# Reading a nanobody interface on a DUF669 protein, edit by edit

A lone phenylalanine, set in a strand, is the only aromatic residue at this site on the DUF669 domain-containing protein from Phascolarctobacterium faecium. Around it lie aliphatic side chains, acidic residues and polar loops. The binder is a nanobody (VHH), numbered sequentially rather than by an antibody scheme.

Target: MAIKLVETGFSIIPEGIYIFKIVEVEYKKDFGKMIITLATKKGMKQIERYNLVKSNGEANEGAMKAFSFFAKTALNDFSLDEIDENDLIGCFVKGVIEHDRRESTKDPDKMVTFTKLTNLEPAIGFEESESSKGDPLDDLDNL

Starting binder: EVQLVESGGGLVQAGGSLRLSCVASGITLSRRNVAWYRQPPGNERDWVATILSSKTTYADSVKGRFTVSRDNAKNTLYLQMNSLEPEDTATYYCWDGKLDIWGQGTLVTVSS

Modelled complex:
């Protein structure tokens, strides 16, 4: 299985704090795979993947907890028992991008960079008020 | 063709109440991130209230006075504004987060 790598520094989200909008959700029910595409204000994309079902057909408890936390954060409602995944589109989260550099599995002399999205918090929307922002990181590349 | 159309604005005395409506066409508002914003004359657009999932959230300046609700059968978002004050004077906008679209706004003027 080949992993498609992001091309350049502008195609890789710099490390920092961002507001993300959820722009696409794909749930592959037959395989139990949830694929969430997030975008920063400037349109940089982050993809979060949750394998909700293990290869043996059993529920993947870790992935289910991670996806549940993501969804409740995006909907800003931690009392939810269930969700239609398409309700996530148009919702926002605040999170931290960290880089994870690893050796390529195909060529150990090459390094690849992956982005990790951590420290999720609820967000209302992209912040557009200039009066409340002075620090670009607080404003998220702003963003 | 997607549209959001606000209505119900007007002139009201301080202490009074007003109910704004936002009727959507071309989309179904149910289970979407939808919100009210307002723009006071000469100022930036400020967030007022959001309804998302079954939960409502409010800006501190309007908590306890304003109530956002959604009528899915009428595809309409409402903003009930009570105990109005002159600083509530603004053009009020309905917003849909999924498409990032706005209505044209409805003017609310609160006189002392």
């Amino acid at each position: 299985m080949a992993i498609k790598l992001v091309e350049t520094g502008f195609s890789i989200i710099p490390e920092g704090i961002y507001i993300f909008k959820i722009v696409e959700v794909e749930y592959k029910k037959d395989f139990g795979k949830m694929i969430i595409t997030l975008a920063t204000k400037k349109g940089m994309k982050q993809i979060e993947r949750y394998n909700l079902v293990k290869s043996n057909g059993e529920a993947n408890e870790g992935a289910m907890k991670a996806f549940s936390f993501f969804a409740k954060t995006a909907l800003n409602d931690f009392s939810l028992d269930e969700i239609d995944e398409n309700d996530l589109i148009g919702c926002f989260v605040k999170g931290v991008i960290e880089h994870d550099r690893r050796e390529s599995t195909k060529d150990p002399d090459k390094m690849v960079t992956f982005t990790k999205l951590t420290n999720l918090e609820p967000a209302i929307g992209f912040e557009e008020s200039e009066s409340s922002k002075g620090d670009p990181l607080d404003d998220l590349d702003n963003l | 063709e997607v549209q959001l159309v606000e209505s119900g604005g007007g002139l009201v005395q301080a202490g009074g109440s007003l109910r704004l409506s936002c009727v959507a066409s071309g989309i179904t508002l149910s289970r979407r991130n939808v919100a009210w914003y307002r723009q006071p004359p000469g100022n930036e657009r400020d967030w007022v209230a959001t309804i998302l999932s079954s939960k409502t959230t409010y800006a501190d300046s309007v908590k306890g006075r304003f109530t956002v609700s959604r009528d899915n059968a009428k595809n309409t978002l409402y903003l009930q504004m009570n105990s109005l004050e002159p600083e509530d004077t603004a053009t009020y906008y309905c917003w849909d987060g999924k498409l990032d679209i706005w209505g044209q706004g409805t003017l609310v003027t609160v006189s002392s």

All structures and outcomes here are model predictions, untested at the bench. Each trial edits the template, meaning the best design so far.

## 1. p.Gly97Ala and p.Leu99Phe

With these CDR3 edits, predicted binding goes down. In the template, Gly97 hydrogen-bonds through its backbone to target Lys21, while Leu99 has no lasting contact. The variant cannot be placed reliably, so its contacts are unknown. Both edits add bulk, which may disturb the loop.

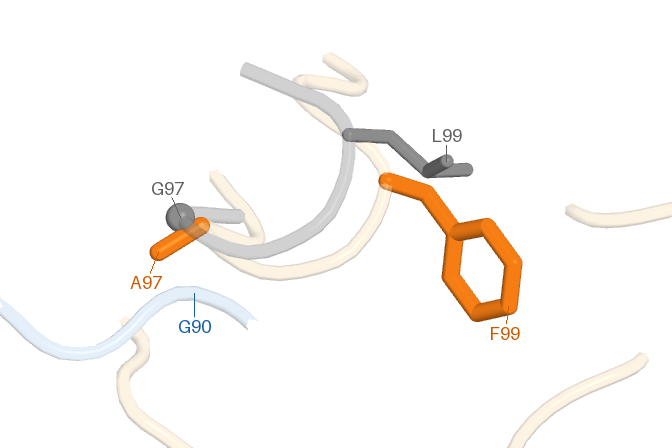
Binder edits p.Gly97Ala and p.Leu99Phe near target Gly90, with old side chains gray, new ones orange and target residues blue. Dashes in these pictures mark polar contacts in a single prediction; the text follows the consensus of the predictions, so the two can differ.

## 2. p.Lys55Asn and p.Gly97Phe

This variant's affinity is estimated to be far lower than the template's. Lys55, in CDR2, hydrogen-bonds to the backbone of target Asn76 and rests against Asp77. No dependable binding mode emerges after the edits. A ring replacing Gly97 could crowd the interface, but the two effects cannot be separated.

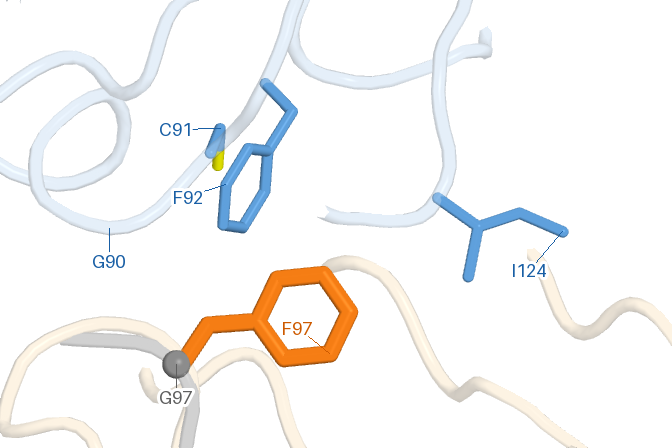
Binder p.Gly97Phe, laid onto the template's pose, with target Gly90, Cys91, Phe92 and Ile124.

## 3. p.Leu99Gly and p.Asp100His

Following these edits, the target is expected to be bound much worse than by the template. Asp100 only grazes target Lys21, and the variant's placement is uncertain. Removing an acid near that lysine could hurt, as could loosening CDR3 with glycine.

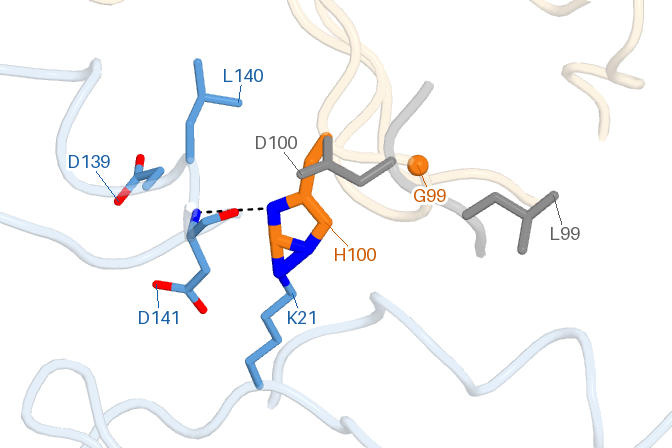
Binder p.Asp100His and p.Leu99Gly with target Lys21, Asp139, Leu140 and Asp141.

## 4. p.Leu99Phe

Carrying this edit alone, the binder forms a far weaker predicted interaction than the template does. It has no trustworthy pose, and contacts cannot explain why, since Leu99 makes no stable ones. Perhaps leucine supports the shape of CDR3, which would fit the setbacks with both phenylalanine and glycine.

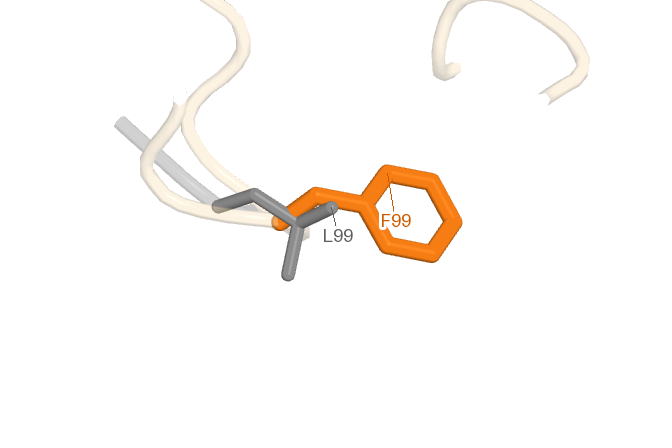
Binder p.Leu99Phe, with no target residue close enough to draw.

## 5. p.Leu52Trp and p.Lys98Leu

Set against the template, this variant is a much weaker binder in the model. Leu52, in CDR2, nestles against target Leu75 and Cys91, and Lys98, in CDR3, lies against Ile89. The replacements yield no credible arrangement. Tryptophan may be too large, or the lysine may offer something leucine lacks.

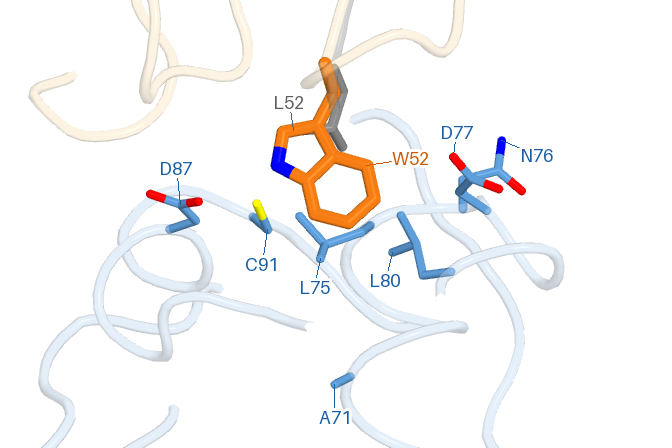
Binder p.Leu52Trp, laid onto the template's pose, with target residues including Leu75, Leu80 and Cys91.

## 6. p.Arg31Lys and p.Lys55Phe

Here predicted binding drops sharply. Arg31, in CDR1, forms salt bridges with target Asp84 and Asp87. Lysine keeps the charge but lacks arginine's branched tip, and phenylalanine cannot supply Lys55's side-chain hydrogen bond. Either might matter, but the variant's position is too uncertain to tell.

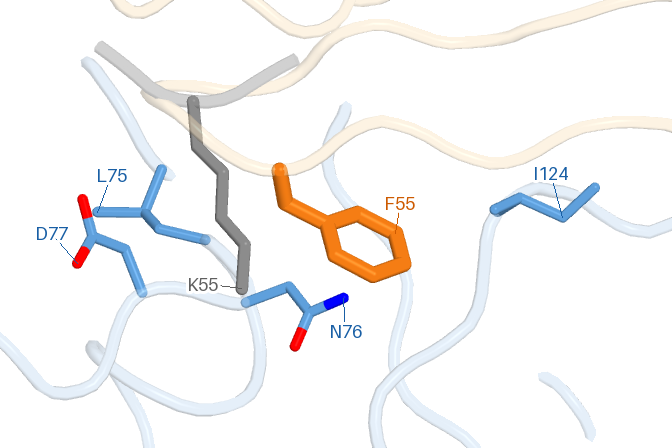
Binder p.Lys55Phe with target Leu75, Asn76, Asp77 and Ile124.

## 7. p.Lys55Asn and p.Thr57Tyr

The estimated affinity of this CDR2 variant is higher than the template's. Thr57 only brushes target Asn76, whereas Tyr57 hydrogen-bonds to it and leans on Ile124. Asn55 gives up the lysine's contacts and just skims Asn76. The binder shifts, and Leu52 leaves target Cys91.

Tyrosine plausibly suits this spot by offering both a polar tip and a nonpolar face, though neither edit is tested alone. Both carry forward.

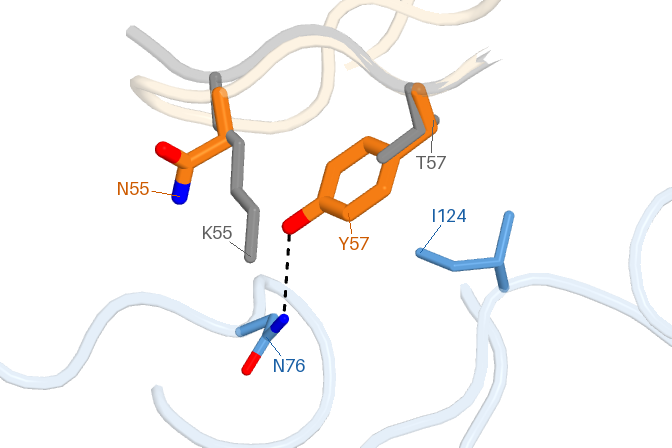
Binder p.Thr57Tyr and p.Lys55Asn with target Asn76 and Ile124, the old binder laid onto the new pose.

## 8. p.Ser53Gly and p.Tyr57Leu

After these CDR2 edits, the target should be bound far less well, according to the prediction. Gly53 loses the serine's hydrogen bond and packing with target Asp77. Leu57 hardly reaches Asn76 and Ile124, and the pose moves. Both edits remove a hydroxyl, so lost hydrogen bonding is a reasonable suspect.

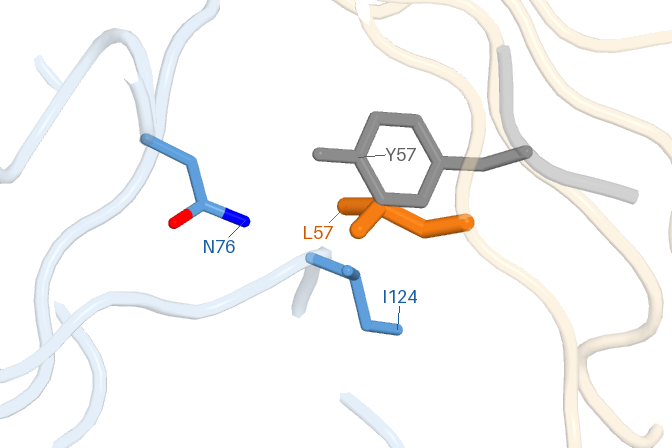
Binder p.Tyr57Leu with target Asn76 and Ile124.

## 9. p.Ser30Asn and p.Leu52Ile

With this pair, the modelled interaction is weaker than the template's. In CDR1, Asn30 grazes target Asp87, where serine had no regular contact. Ile52 keeps target Leu75 and adds Ile124 as the binder repositions. The contacts do not explain the decline, so touching more residues is no guarantee of improvement.

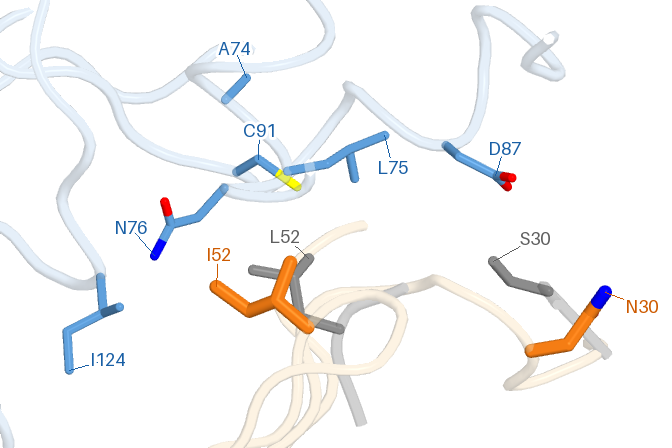
Binder p.Leu52Ile and p.Ser30Asn with target residues including Leu75, Asp87 and Ile124.

## 10. p.Ser30Thr

This variant is predicted to be a stronger binder than the template. Neither serine nor threonine here touches the target consistently, but the pose adjusts and binder Arg31 regains its salt bridge with target Asp84. The effect is probably indirect, perhaps through the shape of CDR1. Thr30 joins the template.

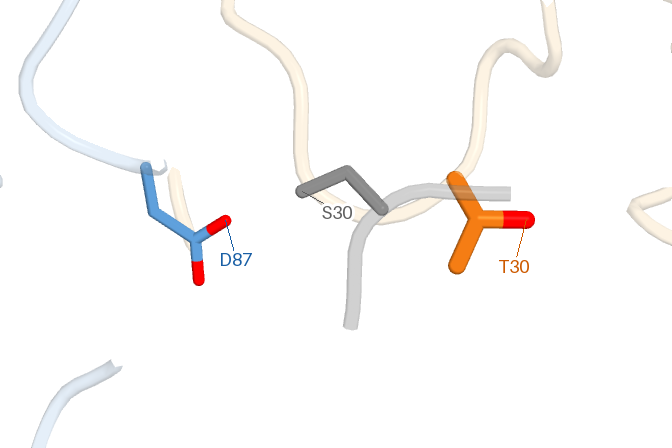
Binder p.Ser30Thr with target Asp87.

## 11. p.Arg31Ser and p.Tyr58Asn

With these edits, computed binding goes up. Ser31 abandons the arginine's salt bridges to target Asp84 and Asp87. In the shifted pose, however, binder Arg32 pairs with Asp87 and lies against both it and Leu75. In CDR2, Asn58 lightly touches target Ser131, where tyrosine had no steady partner.

A neighboring arginine can apparently serve this acidic patch, although neither edit can take sole credit. Both are kept.

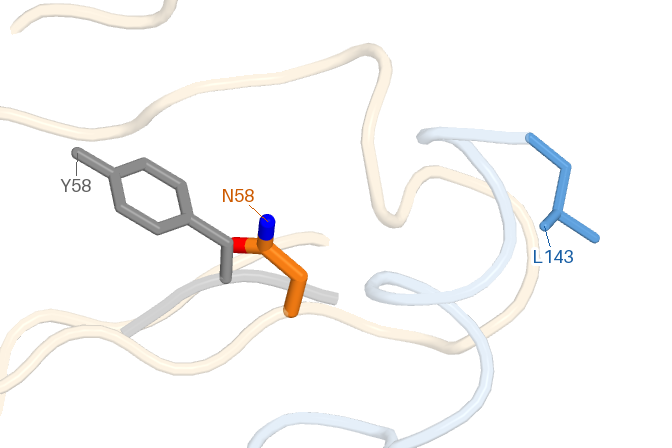
Binder p.Tyr58Asn with target Leu143.

## 12. p.Thr50Asp and p.Asp100Glu

Affinity for this variant is estimated to fall far below the template's. Thr50, in CDR2, skirts target Ile124, and Asp100 by now forms a salt bridge with target Lys21. No convincing pose survives. A charge beside isoleucine may be costly, or the longer glutamate may spoil the bridge's geometry.

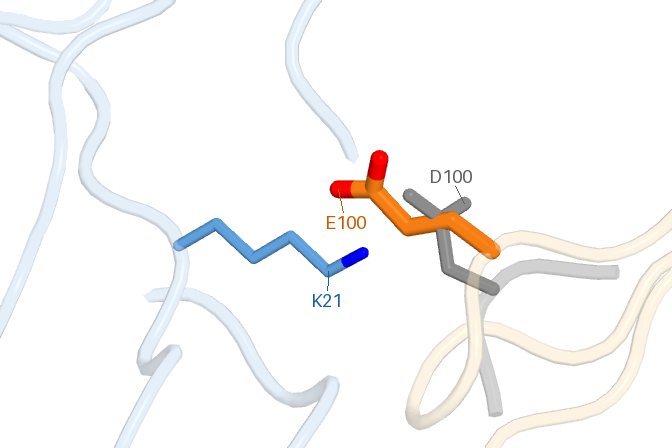
Binder p.Asp100Glu, laid onto the template's pose, with target Lys21.

## 13. p.Asn58Gln and p.Lys98Leu

Following these edits, the target is predicted to be bound much more poorly. In the template, Asn58 is peripheral, while Lys98 lies along target Asn86 and Ile89. The variant cannot be positioned with confidence. Leu98 has now appeared in two large setbacks, suggesting that lysine's reach or charge matters, but both involve a second edit.

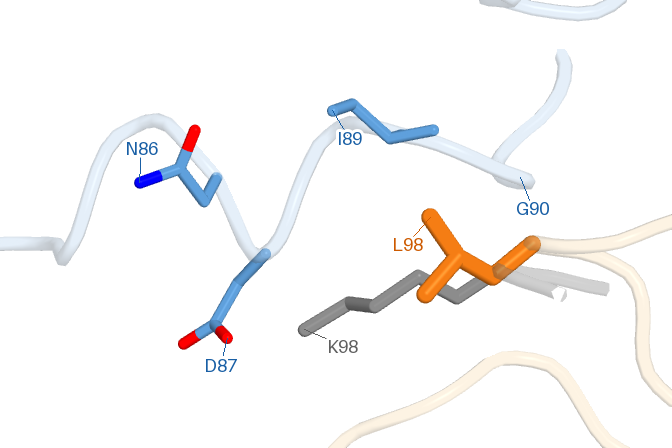
Binder p.Lys98Leu with target Asn86, Asp87, Ile89 and Gly90.

## 14. p.Ser54Gly and p.Tyr57Met

Carrying these CDR2 edits, the binder makes a far weaker computed interaction. Gly54 loses the serine's hydrogen bond to target Asp77. Met57 still contacts Asn76 and Ile124, but lacks tyrosine's hydrogen bond and its contact with Lys133. The pose shifts, and binder Arg32 lets go of target Leu75 and Asp87. As in trial 8, nonpolar contact seems a poor substitute for the hydroxyls.

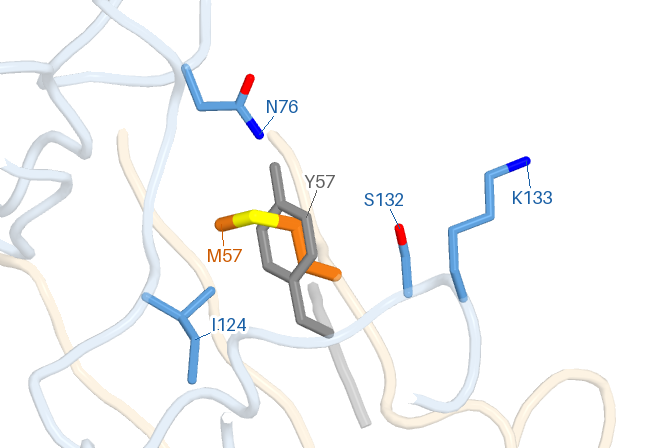
Binder p.Tyr57Met with target Asn76, Ile124, Ser132 and Lys133.

## 15. p.Leu52Gly

Compared with the template, this variant is a far weaker predicted binder. Glycine removes the side chain that covers target Leu75, and no reliable pose remains. This single edit suggests that the nonpolar contact, or leucine's support of CDR2, is important.

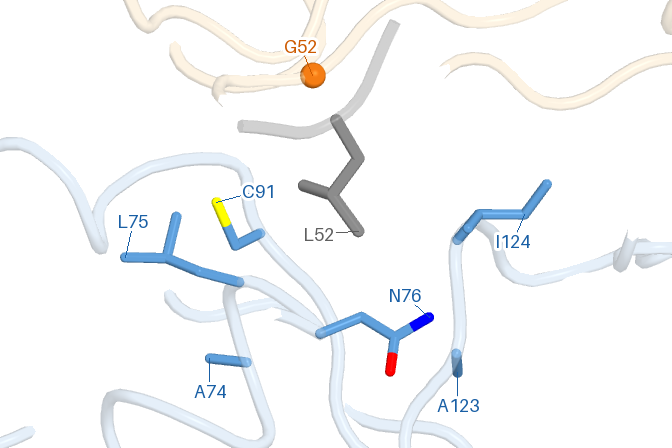
Binder p.Leu52Gly, laid onto the template's pose, with target residues including Leu75, Cys91 and Ile124.

## What this target wants

The best design comes from trial 11 and carries p.Ser30Thr, p.Arg31Ser, p.Lys55Asn, p.Thr57Tyr and p.Tyr58Asn. It is predicted to bind far better than the start, with a confidently modelled interface.

Final binder: EVQLVESGGGLVQAGGSLRLSCVASGITLTSRNVAWYRQPPGNERDWVATILSSNTYNADSVKGRFTVSRDNAKNTLYLQMNSLEPEDTATYYCWDGKLDIWGQGTLVTVSS

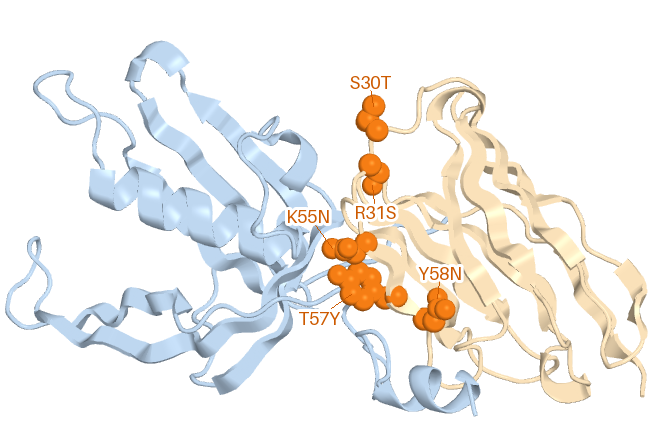
The final complex, with the target pale blue, the binder pale orange and side chains that differ from the start as orange spheres.

The predictions favor leucine at binder position 52 against target Leu75, serines at 53 and 54 bonding to target Asp77, and tyrosine at 57 spanning target Asn76, Ile124 and Lys133. Binder Arg32 and Asp100 supply opposite charges for target Asp87 and Lys21, while Lys98 lies along target Asn86 and Ile89. Threonine at 30 appears to help indirectly.

Binder Trp95 on target Phe92, framework Trp47 on Ile124 and Ser129, and Asn33 bonding to Gly90's backbone complete the interface, though none is varied. Neither is binder Asp60, which sits near the like charge of target Glu130.

The predictions disfavor glycine at binder position 52 and phenylalanine at 99. On the weaker evidence of paired edits, they also discourage enlarging Gly97, replacing Lys98 or Asp100, swapping Leu52 for tryptophan or isoleucine, and removing the hydroxyls at 53, 54 and 57.